# Exploring a minibinder interface on a bacterial DNA alkylation repair enzyme

The starting design was a helical, 64-residue minibinder that laid its first and third helices against a bacterial DNA alkylation repair enzyme.

Target sequence: MAANYLKTMQSYLTKDDLPKLERLVVTKSWWDTVDILDRVVGSLVYDKPELGEIIFQWSLSDNIWLRRVAIDHQLLRKEKTDVQLMEKVLLNNLNQTEFFINKAIGWALRDYSKTNPEWVASFIEKNKERMAELSIKEASKYL

Starting binder: MDLMDQMLALMRPLLFTDPEDIDQGEILRRMRRLIRQMRAEGQEEDAEIAQVLYAYSQKVVAEQ

Predicted starting complex, target first:
Amino acid sequence: MAANYLKTMQSYLTKDDLPKLERLVVTKSWWDTVDILDRVVGSLVYDKPELGEIIFQWSLSDNIWLRRVAIDHQLLRKEKTDVQLMEKVLLNNLNQTEFFINKAIGWALRDYSKTNPEWVASFIEKNKERMAELSIKEASKYL
Amino acid sequence: MDLMDQMLALMRPLLFTDPEDIDQGEILRRMRRLIRQMRAEGQEEDAEIAQVLYAYSQKVVAEQ
Repeated sequence: MAANYLKTMQSYLTKDDLPKLERLVVTKSWWDTVDILDRVVGSLVYDKPELGEIIFQWSLSDNIWLRRVAIDHQLLRKEKTDVQLMEKVLLNNLNQTEFFINKAIGWALRDYSKTNPEWVASFIEKNKERMAELSIKEASKYL
Repeated sequence: MDLMDQMLALMRPLLFTDPEDIDQGEILRRMRRLIRQMRAEGQEEDAEIAQVLYAYSQKVVAEQ
């Protein structure tokens, strides 16, 4: 009995899995697979917060899909969101014409606004001249 | 559709469909078969990546 419980509490992913996931993001991303990759990367980084430094680097990548995953890997975390990391990643990706990036920014802010609407409203007010209209519209849906 | 594409397609119902509406055990068995096929075809790097996706899928099933 105890062995089955302990087995289900084991970590299934390790820090060495992130480079493998990075390769998958670079080689297999498209509009309907990237949300799967958000979940896998998000789960690993949630369990191992030291990997946030690598997520920050992904947010600066020339590869739009690494940036897209960096922006949205914390979806559905609510109160457990690492807000400092989220803010840094979002700020790195403002002034953007890429549709998938601006959509990701909007989704990240919309999702977090369900938890902390005042933070999101303040972020928009401070940064609106650097934000795409698409991102502002998505982010404001529940404000 | 290559083997990694099939692996990702199997993950979608695990992540986005109610567990009551799918056979999670069958999905995990199909993932194991895909990994074995990747190795049999010499796709070792893809097999290692697919193993990560399988481990995550096991976590998803275990946490429900």

On helix 1, Met11, Arg12 and Leu15 gathered around target Ile36, with Arg12 also forming a salt bridge to target Asp35. On helix 3, Ile49, Val52, Leu53 and Tyr56 covered a patch including target Leu21, Leu24 and Val40, while Lys59 paired with target Asp47.

All structures and outcomes here were computed, not measured. Each variant was made from and compared with the baseline, the best design up to that point.

## 1. Glu45Arg/Leu53Glu/Gln58Leu

This variant ranked far worse than the start and could not be placed reliably on the target. Leu53 had rested against target Leu24 and Val40, so burying a charge there is a plausible cause, though the replacement was not isolated.

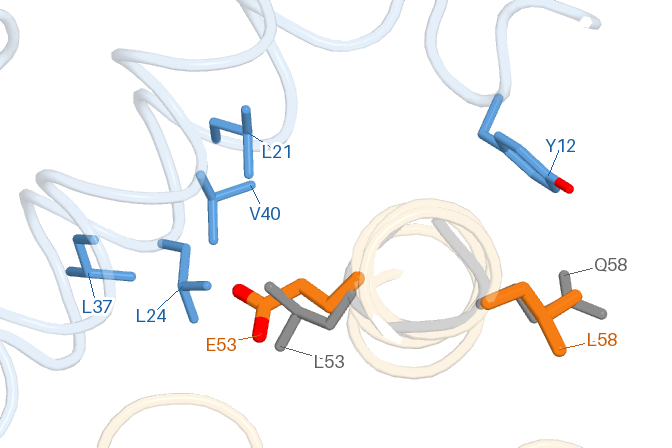
Leu53Glu and Gln58Leu overlaid on the earlier pose near target Tyr12, Leu24 and Val40, with old side chains gray, new ones orange and target residues blue. Only one of the repeated predictions is pictured each time, with dashes for its possible hydrogen bonds; some don't hold up in repeat predictions, and the text doesn't count them.

## 2. Met11Gln/Arg12Phe/Leu15Phe

Predicted affinity was far lower with these replacements, and no dependable binding arrangement emerged. All three original residues had touched target Ile36, and phenylalanine cannot reproduce Arg12's salt bridge, so several losses may have combined.

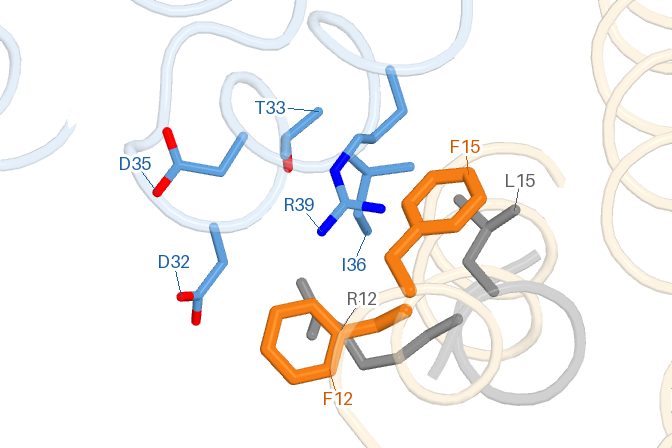
Arg12Phe and Leu15Phe beside target Asp35, Ile36 and Arg39.

## 3. Val52Ile

Val52Ile made a far poorer predicted binder. Isoleucine kept valine's contacts with target Asp17, Lys20 and Leu21. Elsewhere, Glu48 gained a salt bridge to target Lys20, but Arg12 lost its own, and Gln58 and Lys59 left target Tyr12. One extra carbon in a snug site may have shifted the whole binder.

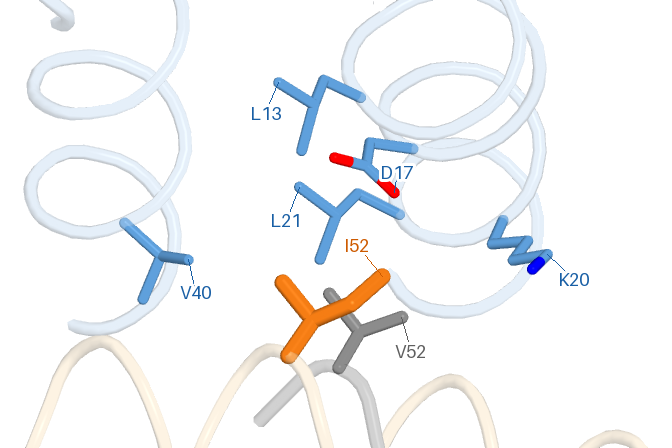
Val52Ile among target Asp17, Lys20 and Leu21.

## 4. Ala9Pro/Pro13Leu/Arg32Gln

This combination ranked worse. None of these positions held a steady target contact before or after, yet Leu53 lost touch with target Val40. Proline lacks the backbone hydrogen that helices use for bonding, so relocating one may have reshaped helix 1.

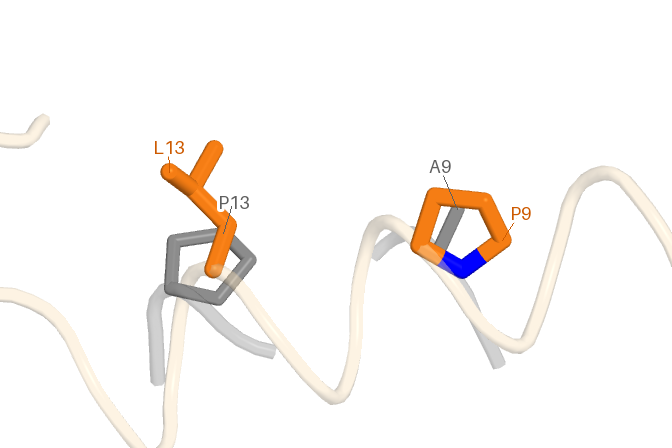
Ala9Pro and Pro13Leu, with no target residue near enough to draw.

## 5. Asp2Gln/Ala55Val/Gln58His

These replacements left predicted affinity about the same and were not kept. Gln2 traded a salt bridge with target Lys28 for a hydrogen bond. Val55 settled against target Leu13, while His58 gave up the contact with target Tyr12. Small gains and losses may have cancelled.

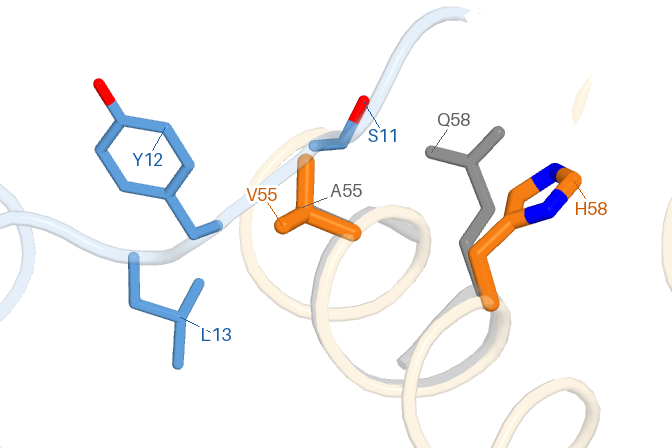
Ala55Val and Gln58His near target Ser11, Tyr12 and Leu13.

## 6. Asp2Glu/Leu8Gln/Ala62Glu

The variant was a poorer predicted binder. Glu2 preserved the salt bridge to target Lys28, and Glu62 added a hydrogen bond to target Tyr12. Leu8 had only grazed a largely nonpolar patch around target Leu24, Ile36 and Leu37. Gln8 contacted target Thr33, but its polar amide may have suited those surroundings badly.

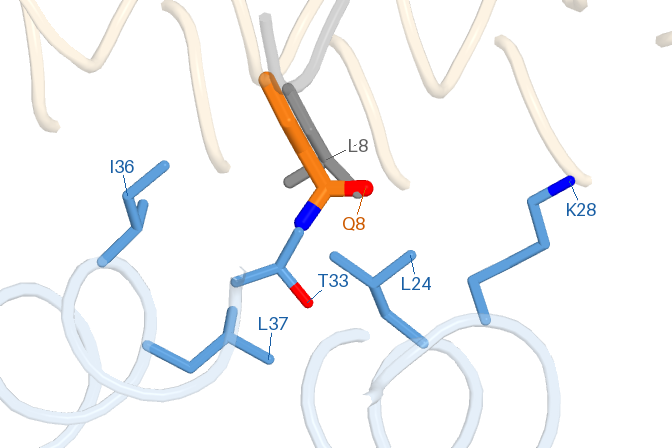
Leu8Gln with target Leu24, Thr33, Ile36 and Leu37.

## 7. Leu53Tyr

On its own, Leu53Tyr ranked far worse, leaving the binder's placement uncertain. Leucine had fitted against target Leu24 and Val40, where there was probably no room for a large ring with a polar tip.

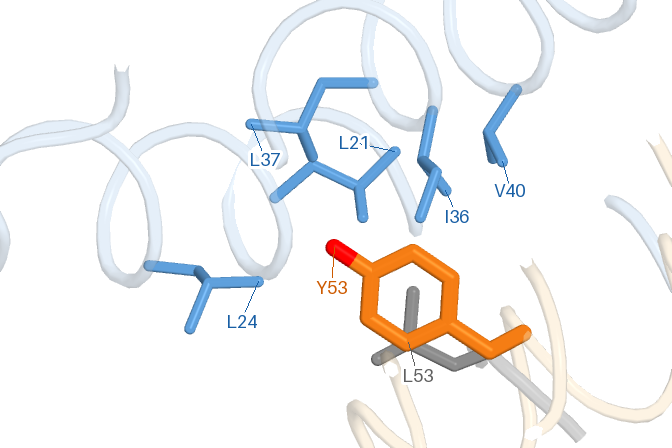
Leu53Tyr facing target Leu21, Leu24 and Val40.

## 8. Asp2Glu/Met11Ile/Tyr56Glu

Predicted affinity was much lower for this set. Ile11 still touched target Ile36, but Glu2 lost the pairing with target Lys28. Tyr56 had spanned target Leu13, Arg39, Val40 and Ser43. Glutamate reached target Val40 and Leu44 and hydrogen-bonded to Ser43, perhaps too little to replace the ring's broad coverage.

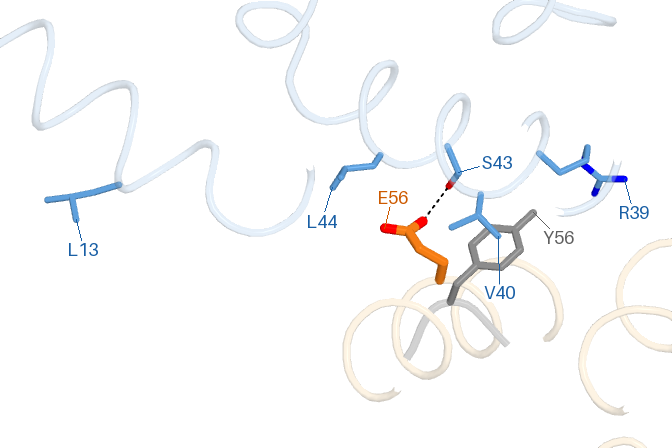
Tyr56Glu near target Leu13, Arg39, Val40, Ser43 and Leu44.

## 9. Leu15Val/Tyr56Gln/Gln58Glu

Together these gave a far poorer predicted binder, with no trustworthy placement. Shortening Leu15, which had touched target Ile36 and Arg39, and removing the Tyr56 ring probably thinned the packing on both helices.

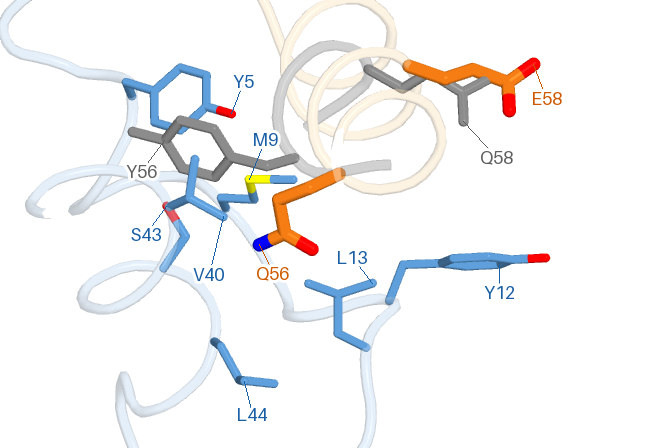
Tyr56Gln and Gln58Glu beside target Tyr12, Leu13 and Val40.

## 10. Glu45Arg

Glu45Arg alone ranked better and became the baseline. Glutamate had formed a salt bridge with target Arg23; arginine still leaned on that residue but brought like charges together. The contacts do not explain the gain. The result does suggest that variant 1 suffered from its other replacements.

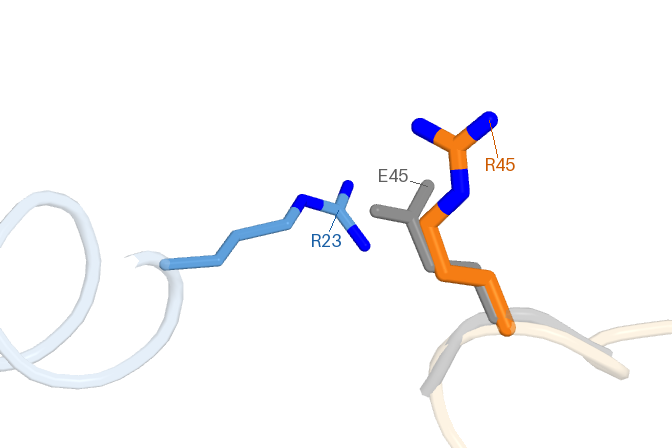
Glu45Arg next to target Arg23.

## 11. Asp5Gln/Ala55Ile/Lys59Asn

This variant ranked about level with the new baseline and was not carried forward. Salt bridges to target Lys28 and Asp47 disappeared. In possible compensation, Ile55 extended its position's reach from target Tyr12 to Ser11 and Leu13, and Asn59 hydrogen-bonded to the backbone of target Ser11.

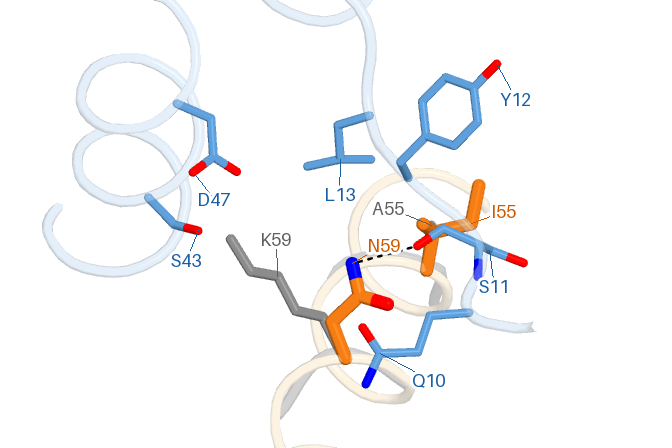
Lys59Asn and Ala55Ile with target Ser11, Tyr12, Leu13 and Asp47.

## 12. Arg12Tyr/Arg45Tyr/Glu48Ser

These replacements sharply lowered predicted affinity. Tyrosine at binder position 12 touched target Ile36 but lost arginine's salt bridge to target Asp35 and hydrogen bond to the Asp32 backbone. Tyr45 still met target Arg23, and position 48 remained marginal, making the loss of Arg12 the likeliest cause.

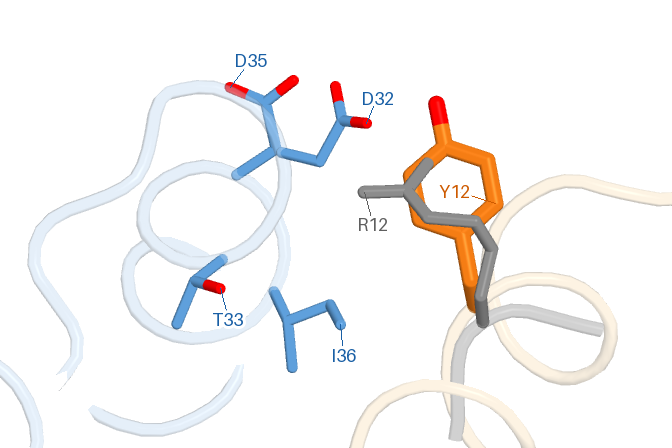
Arg12Tyr near target Asp32, Asp35 and Ile36.

## 13. Met11Arg

Met11Arg produced a far poorer predicted binder whose position on the target was unclear. Methionine had lain against target Ile36, a nonpolar neighbor unlikely to repay the cost of stripping water from a charged group.

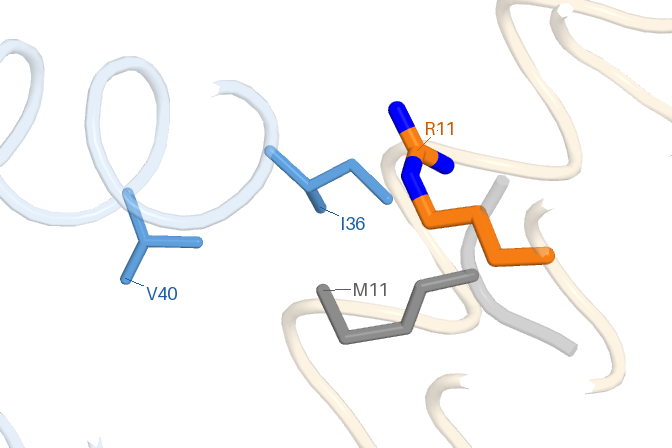
Met11Arg beside target Ile36 and Val40.

## 14. Arg12Glu/Asp46Glu/Lys59Met

This trio ranked far worse. Glu12 lost the bonds to target Asp32 and Asp35, and those acids probably repelled it. Met59 touched target Met9 and Tyr12 but surrendered lysine's polar links to target Ser43 and Asp47. Position 46 made no steady contact either way.

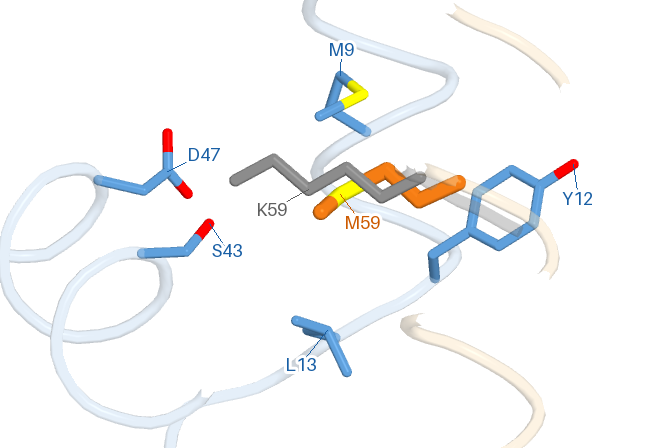
Lys59Met among target Met9, Tyr12, Ser43 and Asp47.

## 15. Asp2Arg/Leu8Phe/Leu15Ile

Predicted affinity was higher, and all three replacements joined the baseline. Where Leu8 had leaned on target Lys28, Phe8 reached target Leu24, Trp30, Ile36 and Leu37. Ile15 retained leucine's contacts, and Arg2 lost the salt bridge to target Lys28. Meanwhile, Glu48 gained salt bridges to target Lys20 and Arg23. Filling the nonpolar patch is an appealing explanation, but Leu8Phe was never tested alone.

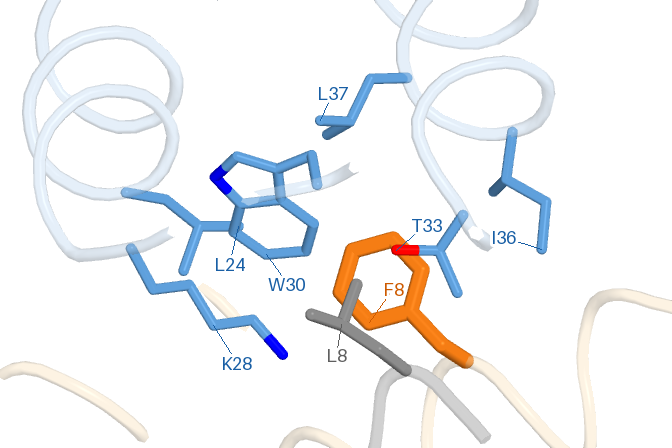
Leu8Phe with target Leu24, Trp30, Ile36 and Leu37.

## 16. Arg12Ser

With Arg12Ser, the design ranked far worse. The short serine only brushed target Ile36 and made neither of arginine's bonds to target Asp32 and Asp35. This single replacement gave the clearest evidence that Arg12 mattered.

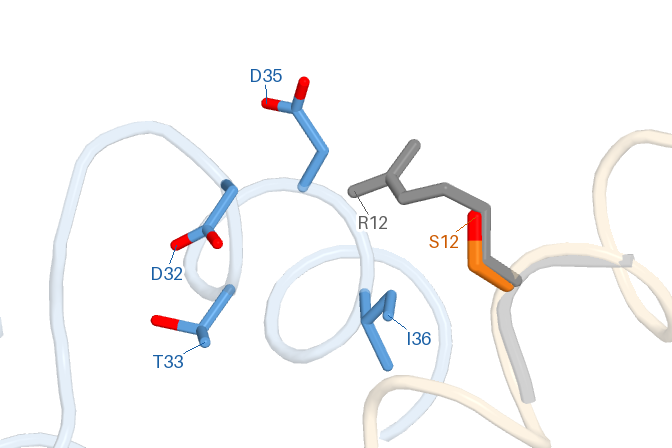
Arg12Ser near target Asp32, Asp35 and Ile36.

## The final design

The best design was variant 15, carrying Asp2Arg/Leu8Phe/Leu15Ile/Glu45Arg. It was a far better predicted binder than the start, with a confidently modelled interface.

Final binder: MRLMDQMFALMRPLIFTDPEDIDQGEILRRMRRLIRQMRAEGQERDAEIAQVLYAYSQKVVAEQ

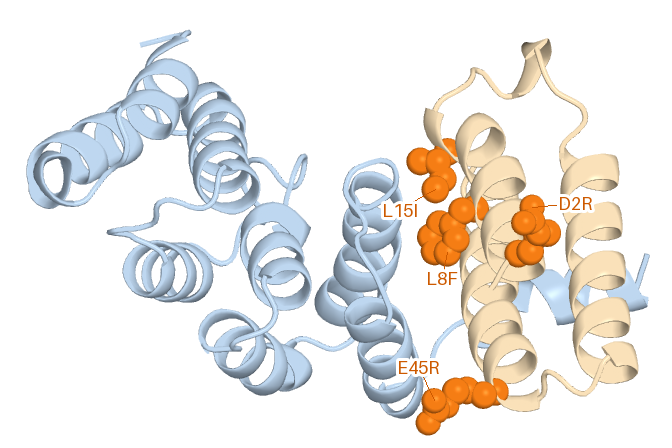
The final complex, with the target pale blue, the binder pale orange and side chains that differ from the start as orange spheres.

## What this target wants

On binder helix 1, the predictions favored arginine at position 12, long and positive enough to engage target Asp35 and the Asp32 backbone. Every variant that removed it ranked far worse. Around it, they favored nonpolar side chains against target Ile36: Met11, leucine or isoleucine at 15, and probably an aromatic ring at 8.

On helix 3, fit appeared to matter as much as hydrophobicity. The predictions preferred compact Val52 against target Leu21 and Leu53 against target Val40. They also pointed to the broad Tyr56 ring, although it was only replaced in combinations.

Peripheral salt bridges were a less reliable guide. Those from binder positions 2 and 45 were lost in variants that ranked better, and those from 5 and 59 in one that held level. The predictions argue mainly against replacing Arg12, enlarging positions 52 or 53, introducing charged or polar groups at the nonpolar contacts and, more tentatively, putting proline at position 9.